# Mutations in a nanobody against Fusobacterium serine hydroxymethyltransferase

The target was serine hydroxymethyltransferase from Fusobacterium.

Target sequence: MKWKNKDNGGDIMIKDLKAQAEKAINEVNFRYSRGMKFFLEDLMAVQVCLNETNYSSFKGYLSNKLQNEKIAVPTWINGKKGFMKKY

Starting nanobody, numbered sequentially along the chain: EVQLVESGGGLVQPGGSLRLSCAASDYTSSIFMMGWYRQAPGKGREFVAAIKIGGGTAYADSVKGRFTISRDNSKNTVYLQMNSLRAEDTAVYYCAAYERDTPRPSYWGQGTQVTVSS

Folding the sequences together gives this model.
Amino acid sequence: MKWKNKDNGGDIMIKDLKAQAEKAINEVNFRYSRGMKFFLEDLMAVQVCLNETNYSSFKGYLSNKLQNEKIAVPTWINGKKGFMKKY
Amino acid sequence: EVQLVESGGGLVQPGGSLRLSCAASDYTSSIFMMGWYRQAPGKGREFVAAIKIGGGTAYADSVKGRFTISRDNSKNTVYLQMNSLRAEDTAVYYCAAYERDTPRPSYWGQGTQVTVSS
Repeated sequence: MKWKNKDNGGDIMIKDLKAQAEKAINEVNFRYSRGMKFFLEDLMAVQVCLNETNYSSFKGYLSNKLQNEKIAVPTWINGKKGFMKKY
Repeated sequence: EVQLVESGGGLVQPGGSLRLSCAASDYTSSIFMMGWYRQAPGKGREFVAAIKIGGGTAYADSVKGRFTISRDNSKNTVYLQMNSLRAEDTAVYYCAAYERDTPRPSYWGQGTQVTVSS
């Protein structure tokens, strides 16, 4: 996985983040059972989770893709925001 | 409340090894990642290593190949195996835990001293 500083003057490989997001979306779409609950962090590389800017941006991107493509819907899991694979 | 308790620090010669442990008490399911930071005298706290509950790790470049982070699923405990220790590894090592929806550690341990000296 290739990851650079998020300040994006050339430090963030947008292609790398999009590829990571597509891999995550495909995993949910093709490998998760209908009704399965999950958190976005389950789909994110540790390096993304450690960078505050990439964490927020990547979570937003995943959330929007899952909902816009009708793959999953927001749900609450023990008081935290998560998702549920659509039926 | 989550409490993190580190152990395993001590004095060791250059080239030696230590294994740090961090046990999370009062653990909640909201924690998804744990890691280690260190702080040398007169310096800021720096990232060392992290591990997600579901797997996946990251390391600072300065420790890659020498340190290994691991996790005991049954005990909510993470370990830092430190090999080939150098004087510049001397620091207080802090365990940290991350809750979901926060990009920063939510909990910190009290720290354990590691001193590498001949």

All structures and binding outcomes described here were computational predictions, and none was measured experimentally.

## 1. Ser30Phe and Tyr98Leu

In the binder, Ser30 of CDR1 lay against target Lys80, and Tyr98 of CDR3 against target Leu50. Compared with the parent sequence (the best design so far, here the starting one), Ser30Phe with Tyr98Leu was predicted to give a poorer binder and was discarded.

The new phenylalanine reached target Phe39, Asn78 and Lys80, and binder Glu99 and Arg100 gained polar contacts with Lys80. Leu98, however, only grazed target Cys49, and binder Asp101 lost its backbone hydrogen bond to target Tyr55. These losses may have outweighed the gains.

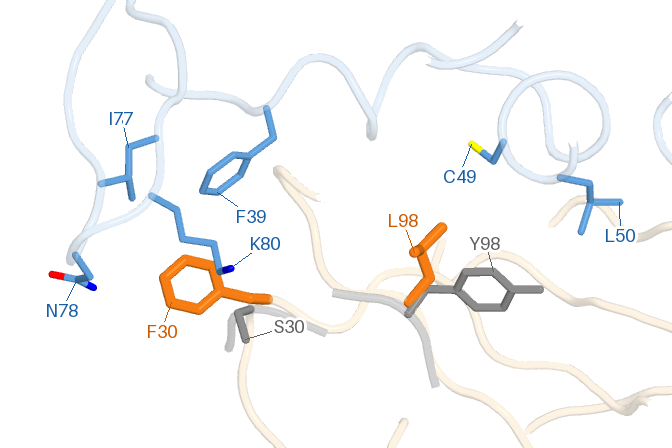
Ser30Phe and Tyr98Leu near target Phe39, Leu50 and Lys80, with old side chains gray, new ones orange and target residues blue. Here and below, any dashes link polar atoms that lie close in one sampled model; only those that persist from model to model count as bonds in the text.

## 2. Met33Ala and Asp101Glu

Binder Met33 covered target Val46, Cys49 and Leu50. Binder Asp101 made backbone hydrogen bonds to target Glu41 and Tyr55 and a salt bridge with Lys59, although its charge lay near that of Glu41. With Met33Ala and Asp101Glu, the modelled binder appeared to bind much less tightly, and the parent was kept.

The binder shifted, and Ala33 made no stable contact. Glu101 kept the backbone bonds but traded Lys59 for target Lys80 and Lys81. Uncovering the hydrophobic patch was a plausible cause, though neither mutation was tested alone.

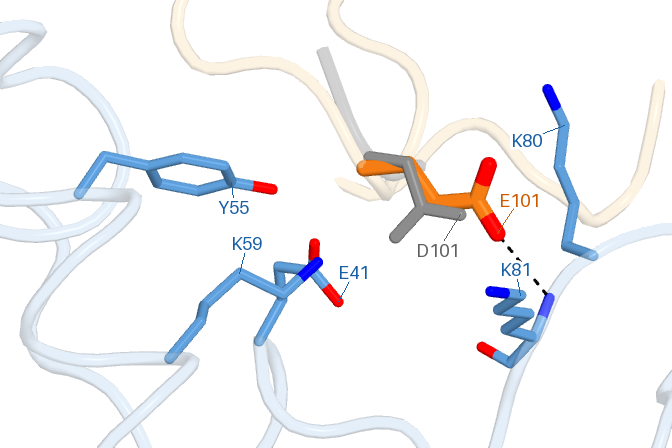
Asp101Glu with target Glu41, Tyr55, Lys59, Lys80 and Lys81.

## 3. Arg104Asn

Arg104, in the binder's CDR3, rested against target Glu52 and formed a salt bridge with it. Arg104Asn was predicted to be far inferior to the parent sequence and was dropped.

The mutant could not be placed reliably on the target. A short, neutral amide presumably could not replace a long, positive side chain beside this glutamate.

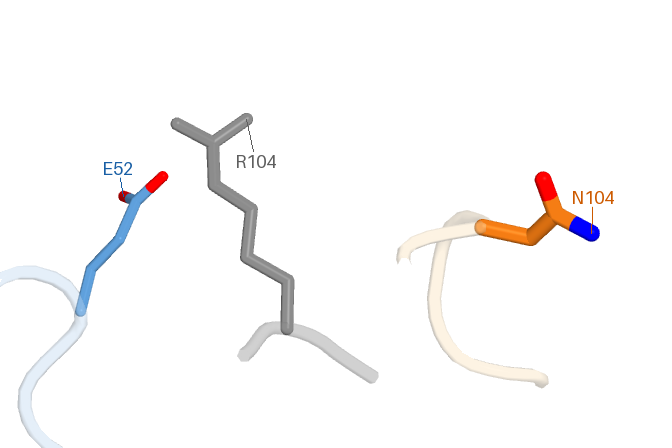
Arg104Asn near target Glu52, overlaid on the parent's pose.

## 4. Lys52Leu

Binder Lys52, in CDR2, hydrogen-bonded to the backbone of target Glu41 and Met44 and leaned on Val46. Against the parent sequence, Lys52Leu was predicted to leave a poorer binder and was not retained.

Leucine touched target Ala45 and Val46, but the hydrogen bonds vanished, as did the contact between binder Tyr98 and target Leu50. Nonpolar packing apparently could not substitute for an amino group able to donate to backbone carbonyls.

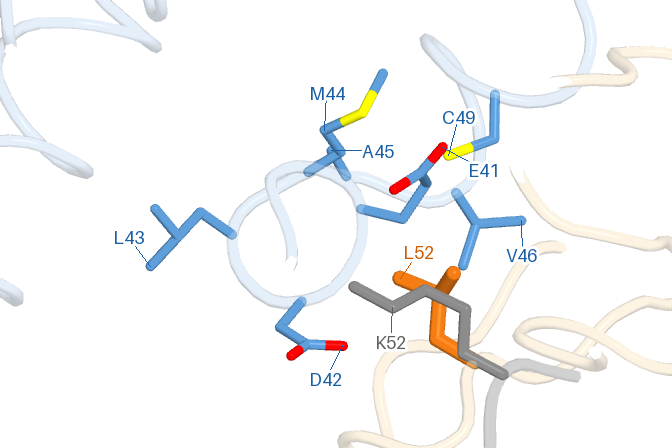
Lys52Leu beside target Glu41, Met44, Ala45 and Val46.

## 5. Tyr98Phe and Arg100Glu

Binder Tyr98 contacted target Leu50, while binder Arg100 lay across target Phe39 and Glu41 and paired with Asp42. With Tyr98Phe and Arg100Glu, predicted binding was much weaker, so the parent stood.

Phe98 still met Leu50, and Glu100 still met Phe39 and Glu41, but the salt bridge was gone. Placing a carboxylate beside two acidic target residues was the likelier problem, although a role for the missing tyrosine hydroxyl could not be excluded.

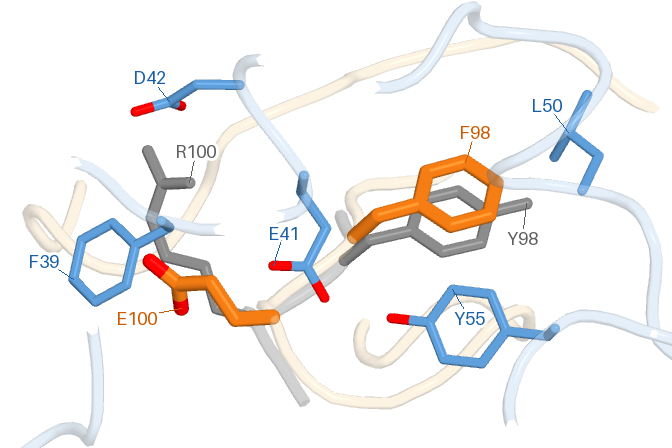
Tyr98Phe and Arg100Glu with target Phe39, Glu41, Asp42 and Leu50.

## 6. Asp101Val

Binder Asp101 sat between the like charge of target Glu41 and the opposite charge of Lys59, with its backbone bonded to Glu41 and Tyr55. The Asp101Val mutant was computed to be a poorer binder than the parent sequence and was set aside.

Only the backbone bond to Glu41 survived. Valine removed the charge conflict but offered no polar contact in place of the salt bridge, and its branching may have disturbed the loop.

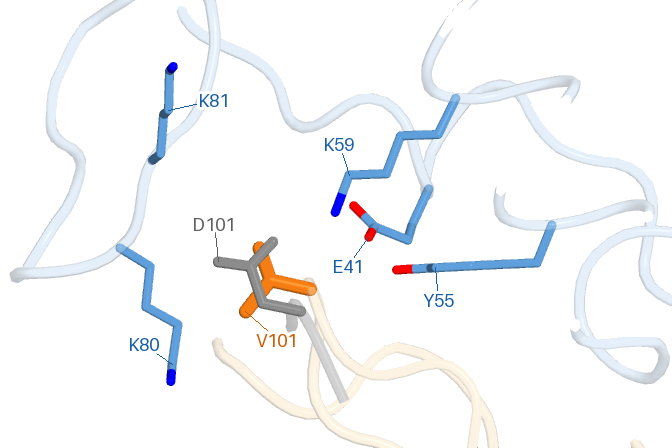
Asp101Val among target Glu41, Tyr55, Lys59, Lys80 and Lys81.

## 7. Ala50Leu and Thr102Tyr

Binder Ala50, in CDR2, lightly brushed target Val46 and Leu50, and the backbone of binder Thr102 bonded to target Tyr55. Ala50Leu with Thr102Tyr was predicted to leave a far poorer binder, and neither was kept.

No dependable complex emerged. Both side chains grew, so crowding at either site could have been responsible.

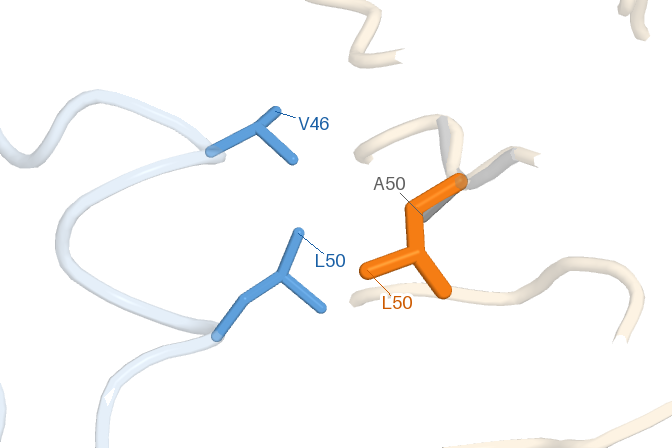
Ala50Leu near target Val46 and Leu50, overlaid on the parent's pose.

## 8. Met33Leu and Lys52Leu

Binder Met33 spanned target Val46, Cys49 and Leu50, and binder Lys52 bonded to the backbone of target Glu41 and Met44. With Met33Leu and Lys52Leu, the binder was expected to bind less tightly, leaving the parent in place.

Leu33 reached only target Leu50, suggesting that unbranched methionine covered the patch more fully. Leu52 again touched Ala45 and Val46 without hydrogen bonds. Because Lys52Leu was unfavorable alone, any added cost of Met33Leu was unclear.

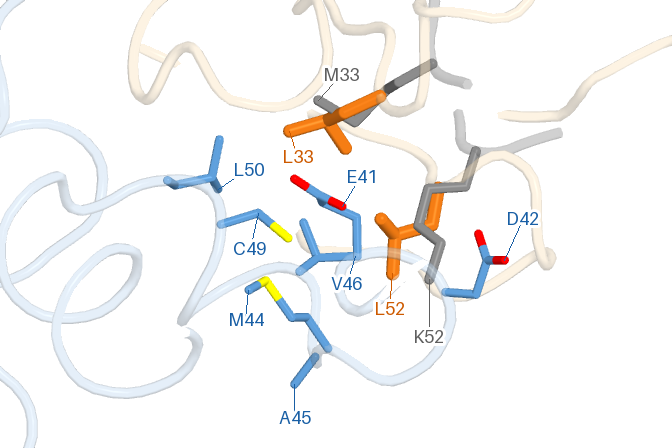
Met33Leu and Lys52Leu with target Glu41, Met44, Val46, Cys49 and Leu50.

## 9. Ser29His and Ala50Tyr

Binder Ser29 made only glancing contact with target Asn78, as did binder Ala50 with target Val46 and Leu50. Ser29His with Ala50Tyr was predicted to fall far below the parent sequence and was rejected.

Its position on the target was uncertain. Both mutants that enlarged Ala50 had this result, hinting at little room against the target helix, but each carried a second mutation.

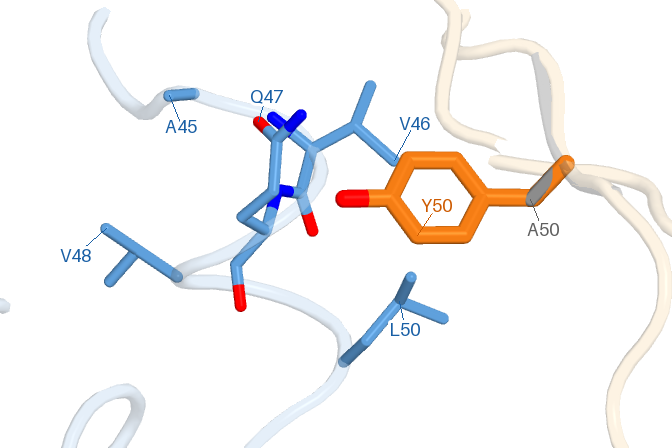
Ala50Tyr beside target Val46, Gln47 and Leu50, overlaid on the parent's pose.

## 10. Lys52Tyr

Binder Lys52 extended past target Val46 to the backbone of Glu41 and Met44. Against the parent sequence, Lys52Tyr was predicted to give a much poorer binder and was discarded.

No convincing binding mode was found. Tyrosine can donate a hydrogen bond, but its rigid, uncharged ring probably could not follow the path of the flexible lysine.

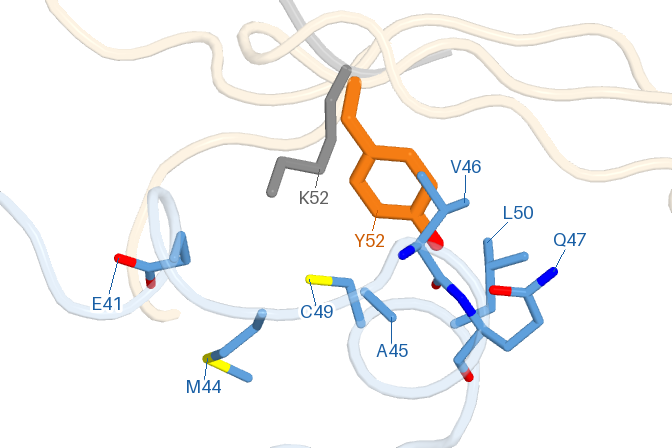
Lys52Tyr near target Glu41, Met44 and Val46, overlaid on the parent's pose.

## 11. Phe32Leu

Phe32, in the binder's CDR1, lay against target Glu41 and Cys49. With Phe32Leu, the modelled binder appeared to bind far less tightly, and the parent was retained.

Leucine kept only Glu41, and the binder moved. Binder Met33 lost target Val46, while binder Asp101 parted from the charges of target Glu41 and Lys59. The aromatic ring therefore seemed to help seat the surrounding interface.

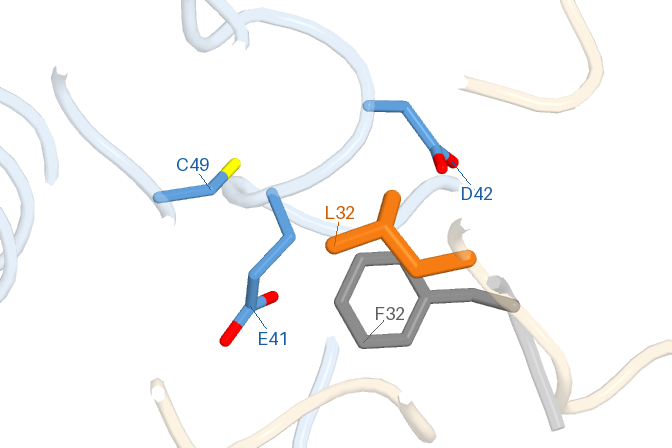
Phe32Leu with target Glu41, Asp42 and Cys49.

## 12. Ser30Thr and Asp101Asn

Binder Ser30 touched target Lys80, and binder Asp101 paired with target Lys59 while lying close to acidic Glu41. Ser30Thr with Asp101Asn was predicted to be a better binder, and this mutant became the parent sequence.

Thr30 still touched Lys80. Asn101 gave up the salt bridge but kept the backbone bonds to target Glu41 and Tyr55, contacted Lys80 and hydrogen-bonded to the backbone of Lys81. Binder Glu99 gained a salt bridge with Lys80. The amide plausibly relieved repulsion while remaining polar, unlike valine, although the two mutations' contributions were not separated.

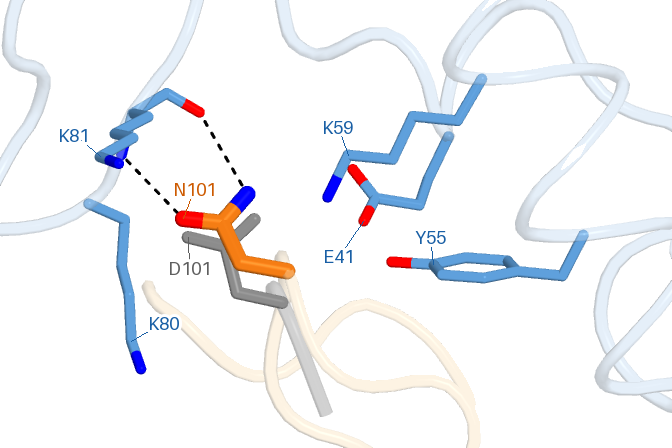
Asp101Asn with target Glu41, Tyr55, Lys59, Lys80 and Lys81.

## 13. Gly56Glu and Asn101Gln

Binder Gly56, in CDR2, skimmed target Val46, and binder Asn101 linked target Glu41 and Tyr55 with Lys80 and Lys81. Against the new parent sequence, Gly56Glu with Asn101Gln was predicted to leave a far poorer binder and was dropped.

The complex could not be modelled with confidence. The longer amide may have overshot its partner, or glutamate may have fitted poorly where glycine had approached a hydrophobic residue.

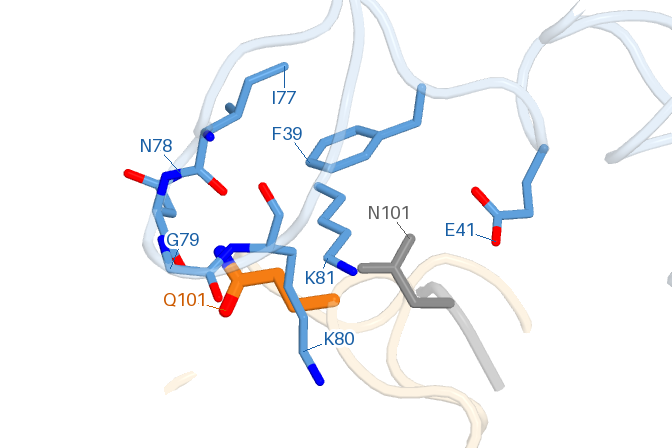
Asn101Gln near target Glu41, Lys80 and Lys81, overlaid on the parent's pose.

## 14. Lys52Asn and Asn101Gly

In this parent, binder Lys52 bonded to the backbone of target Asp42 as well as Glu41 and Met44, and binder Asn101 to that of Lys81. With Lys52Asn and Asn101Gly, binding was expected to be much weaker, and neither mutation was adopted.

No reliable arrangement was obtained. Asparagine was probably too short to replace the lysine, while glycine removed an amide and may have loosened CDR3; either could have sufficed.

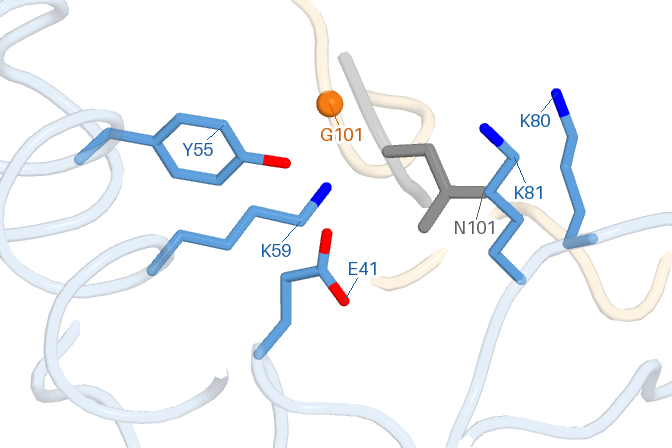
Asn101Gly near target Glu41, Tyr55 and Lys81, overlaid on the parent's pose.

## 15. Lys52Arg and Thr57Val

Binder Lys52 engaged the target backbone at Glu41, Asp42 and Met44, while binder Thr57 scarcely met target Val46 and Gln47. Lys52Arg with Thr57Val was computed to be a much poorer binder than the parent sequence, which was kept.

The binder was displaced, with Arg52 against the target's Phe30 and Val57 lacking any lasting contact. Positive charge alone may not have been enough for the lysine's site, though Thr57Val could also have contributed.

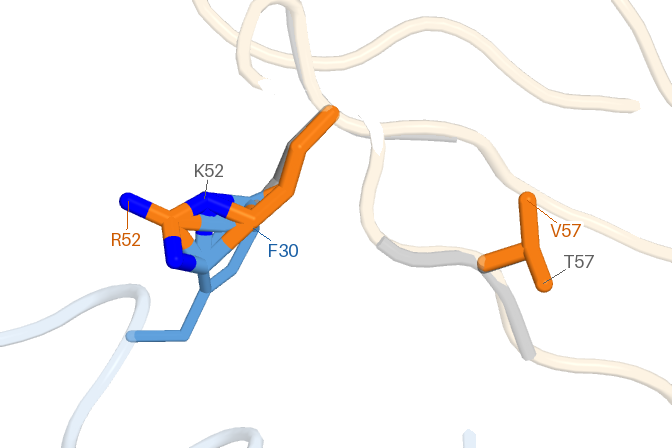
Lys52Arg and Thr57Val with target Phe30, the parent binder overlaid on the new pose.

## 16. Lys52Ile

Alongside its backbone hydrogen bonds, binder Lys52 made a nonpolar contact with target Val46. Against the parent sequence, Lys52Ile was predicted to leave a far poorer binder and was rejected.

Its placement on the target was unresolved. Like leucine, isoleucine had no side-chain donor for the carbonyls, but the contacts did not explain why its predicted cost was greater.

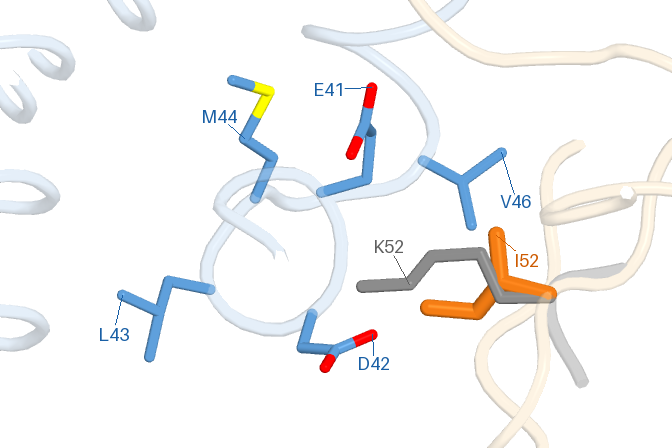
Lys52Ile near target Glu41, Asp42, Met44 and Val46, overlaid on the parent's pose.

## 17. Arg100Tyr

Binder Arg100 rested on target Phe39 and Glu41 and formed a salt bridge with Asp42. With Arg100Tyr, the modelled binder appeared to bind more tightly, and the mutant became the parent sequence.

Tyrosine lay against Phe39, Glu41 and Asp42 and hydrogen-bonded to Asp42. Its ring probably supplied a broader packing surface while its hydroxyl served the carboxylate. Positive charge was thus dispensable here, suggesting that the earlier glutamate had suffered from repulsion more than from losing the salt bridge.

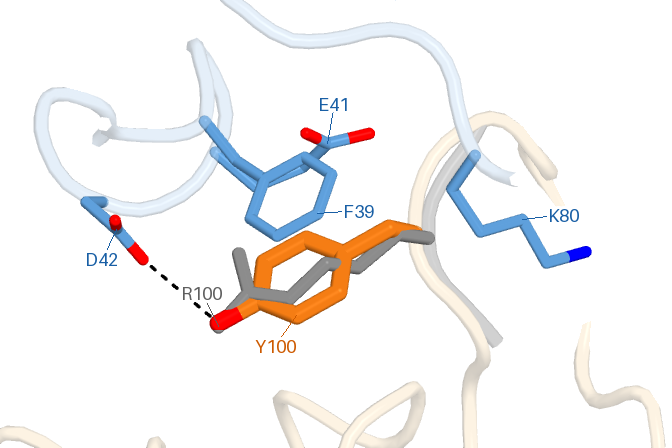
Arg100Tyr with target Phe39, Glu41, Asp42 and Lys80.

## 18. Arg104Lys

Binder Arg104 still formed its salt bridge with target Glu52. Arg104Lys was predicted to be about on par with the parent sequence, which was therefore retained.

Lysine made only marginal contact with Glu52. Given the result with asparagine, a long, positive side chain nearby may have mattered more than a precisely formed salt bridge.

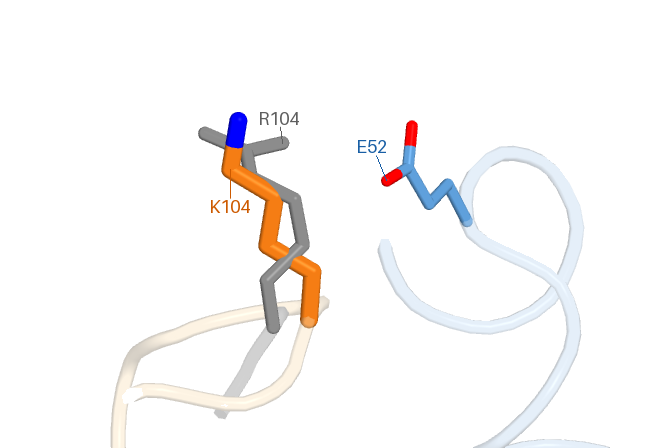
Arg104Lys beside target Glu52.

## The resulting design and the target's preferences

The best design carried Ser30Thr, Arg100Tyr and Asp101Asn. It was predicted to bind far better than the starting nanobody, and its interface was modelled with confidence.

Final sequence: EVQLVESGGGLVQPGGSLRLSCAASDYTSTIFMMGWYRQAPGKGREFVAAIKIGGGTAYADSVKGRFTISRDNSKNTVYLQMNSLRAEDTAVYYCAAYEYNTPRPSYWGQGTQVTVSS

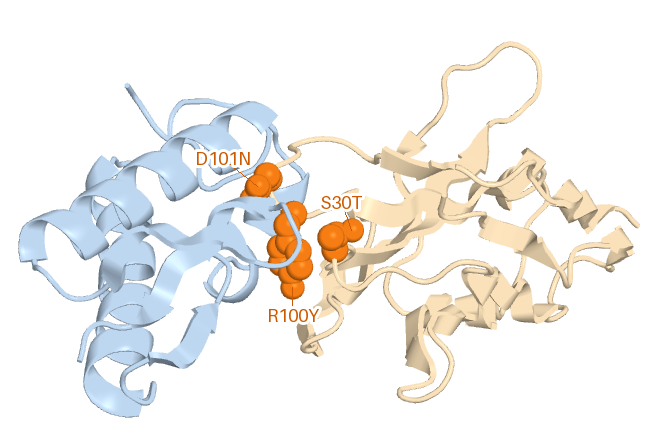
The final complex, with the target pale blue, the binder pale orange and the mutated side chains as orange spheres.

At the target's hydrophobic helical face, formed by Val46, Cys49 and Leu50, the predictions favored an aromatic ring at binder position 32 and methionine at 33. Binder Phe47, Ala50 and Ala58 completed this surface. Along the target backbone at Glu41, Asp42 and Met44, they favored lysine at binder position 52, where every replacement tried belonged to a poorer mutant.

In CDR3, the predictions favored tyrosine at 100, against target Phe39 and Asp42, and a small neutral amide at 101, between target Glu41 and Lys81, the latter seen only together with Thr30. Binder Thr30 and Glu99 engaged target Lys80, and binder Thr102 and Pro103 held target Tyr55. Either arginine or lysine suited binder position 104, opposite target Glu52.

The predictions argued against replacing Lys52, shrinking Phe32 or putting a short neutral residue at 104. Less certainly, because the evidence came from paired mutations, they also disfavored shortening Met33, enlarging Ala50 and adding negative charge beside target Glu41 and Asp42.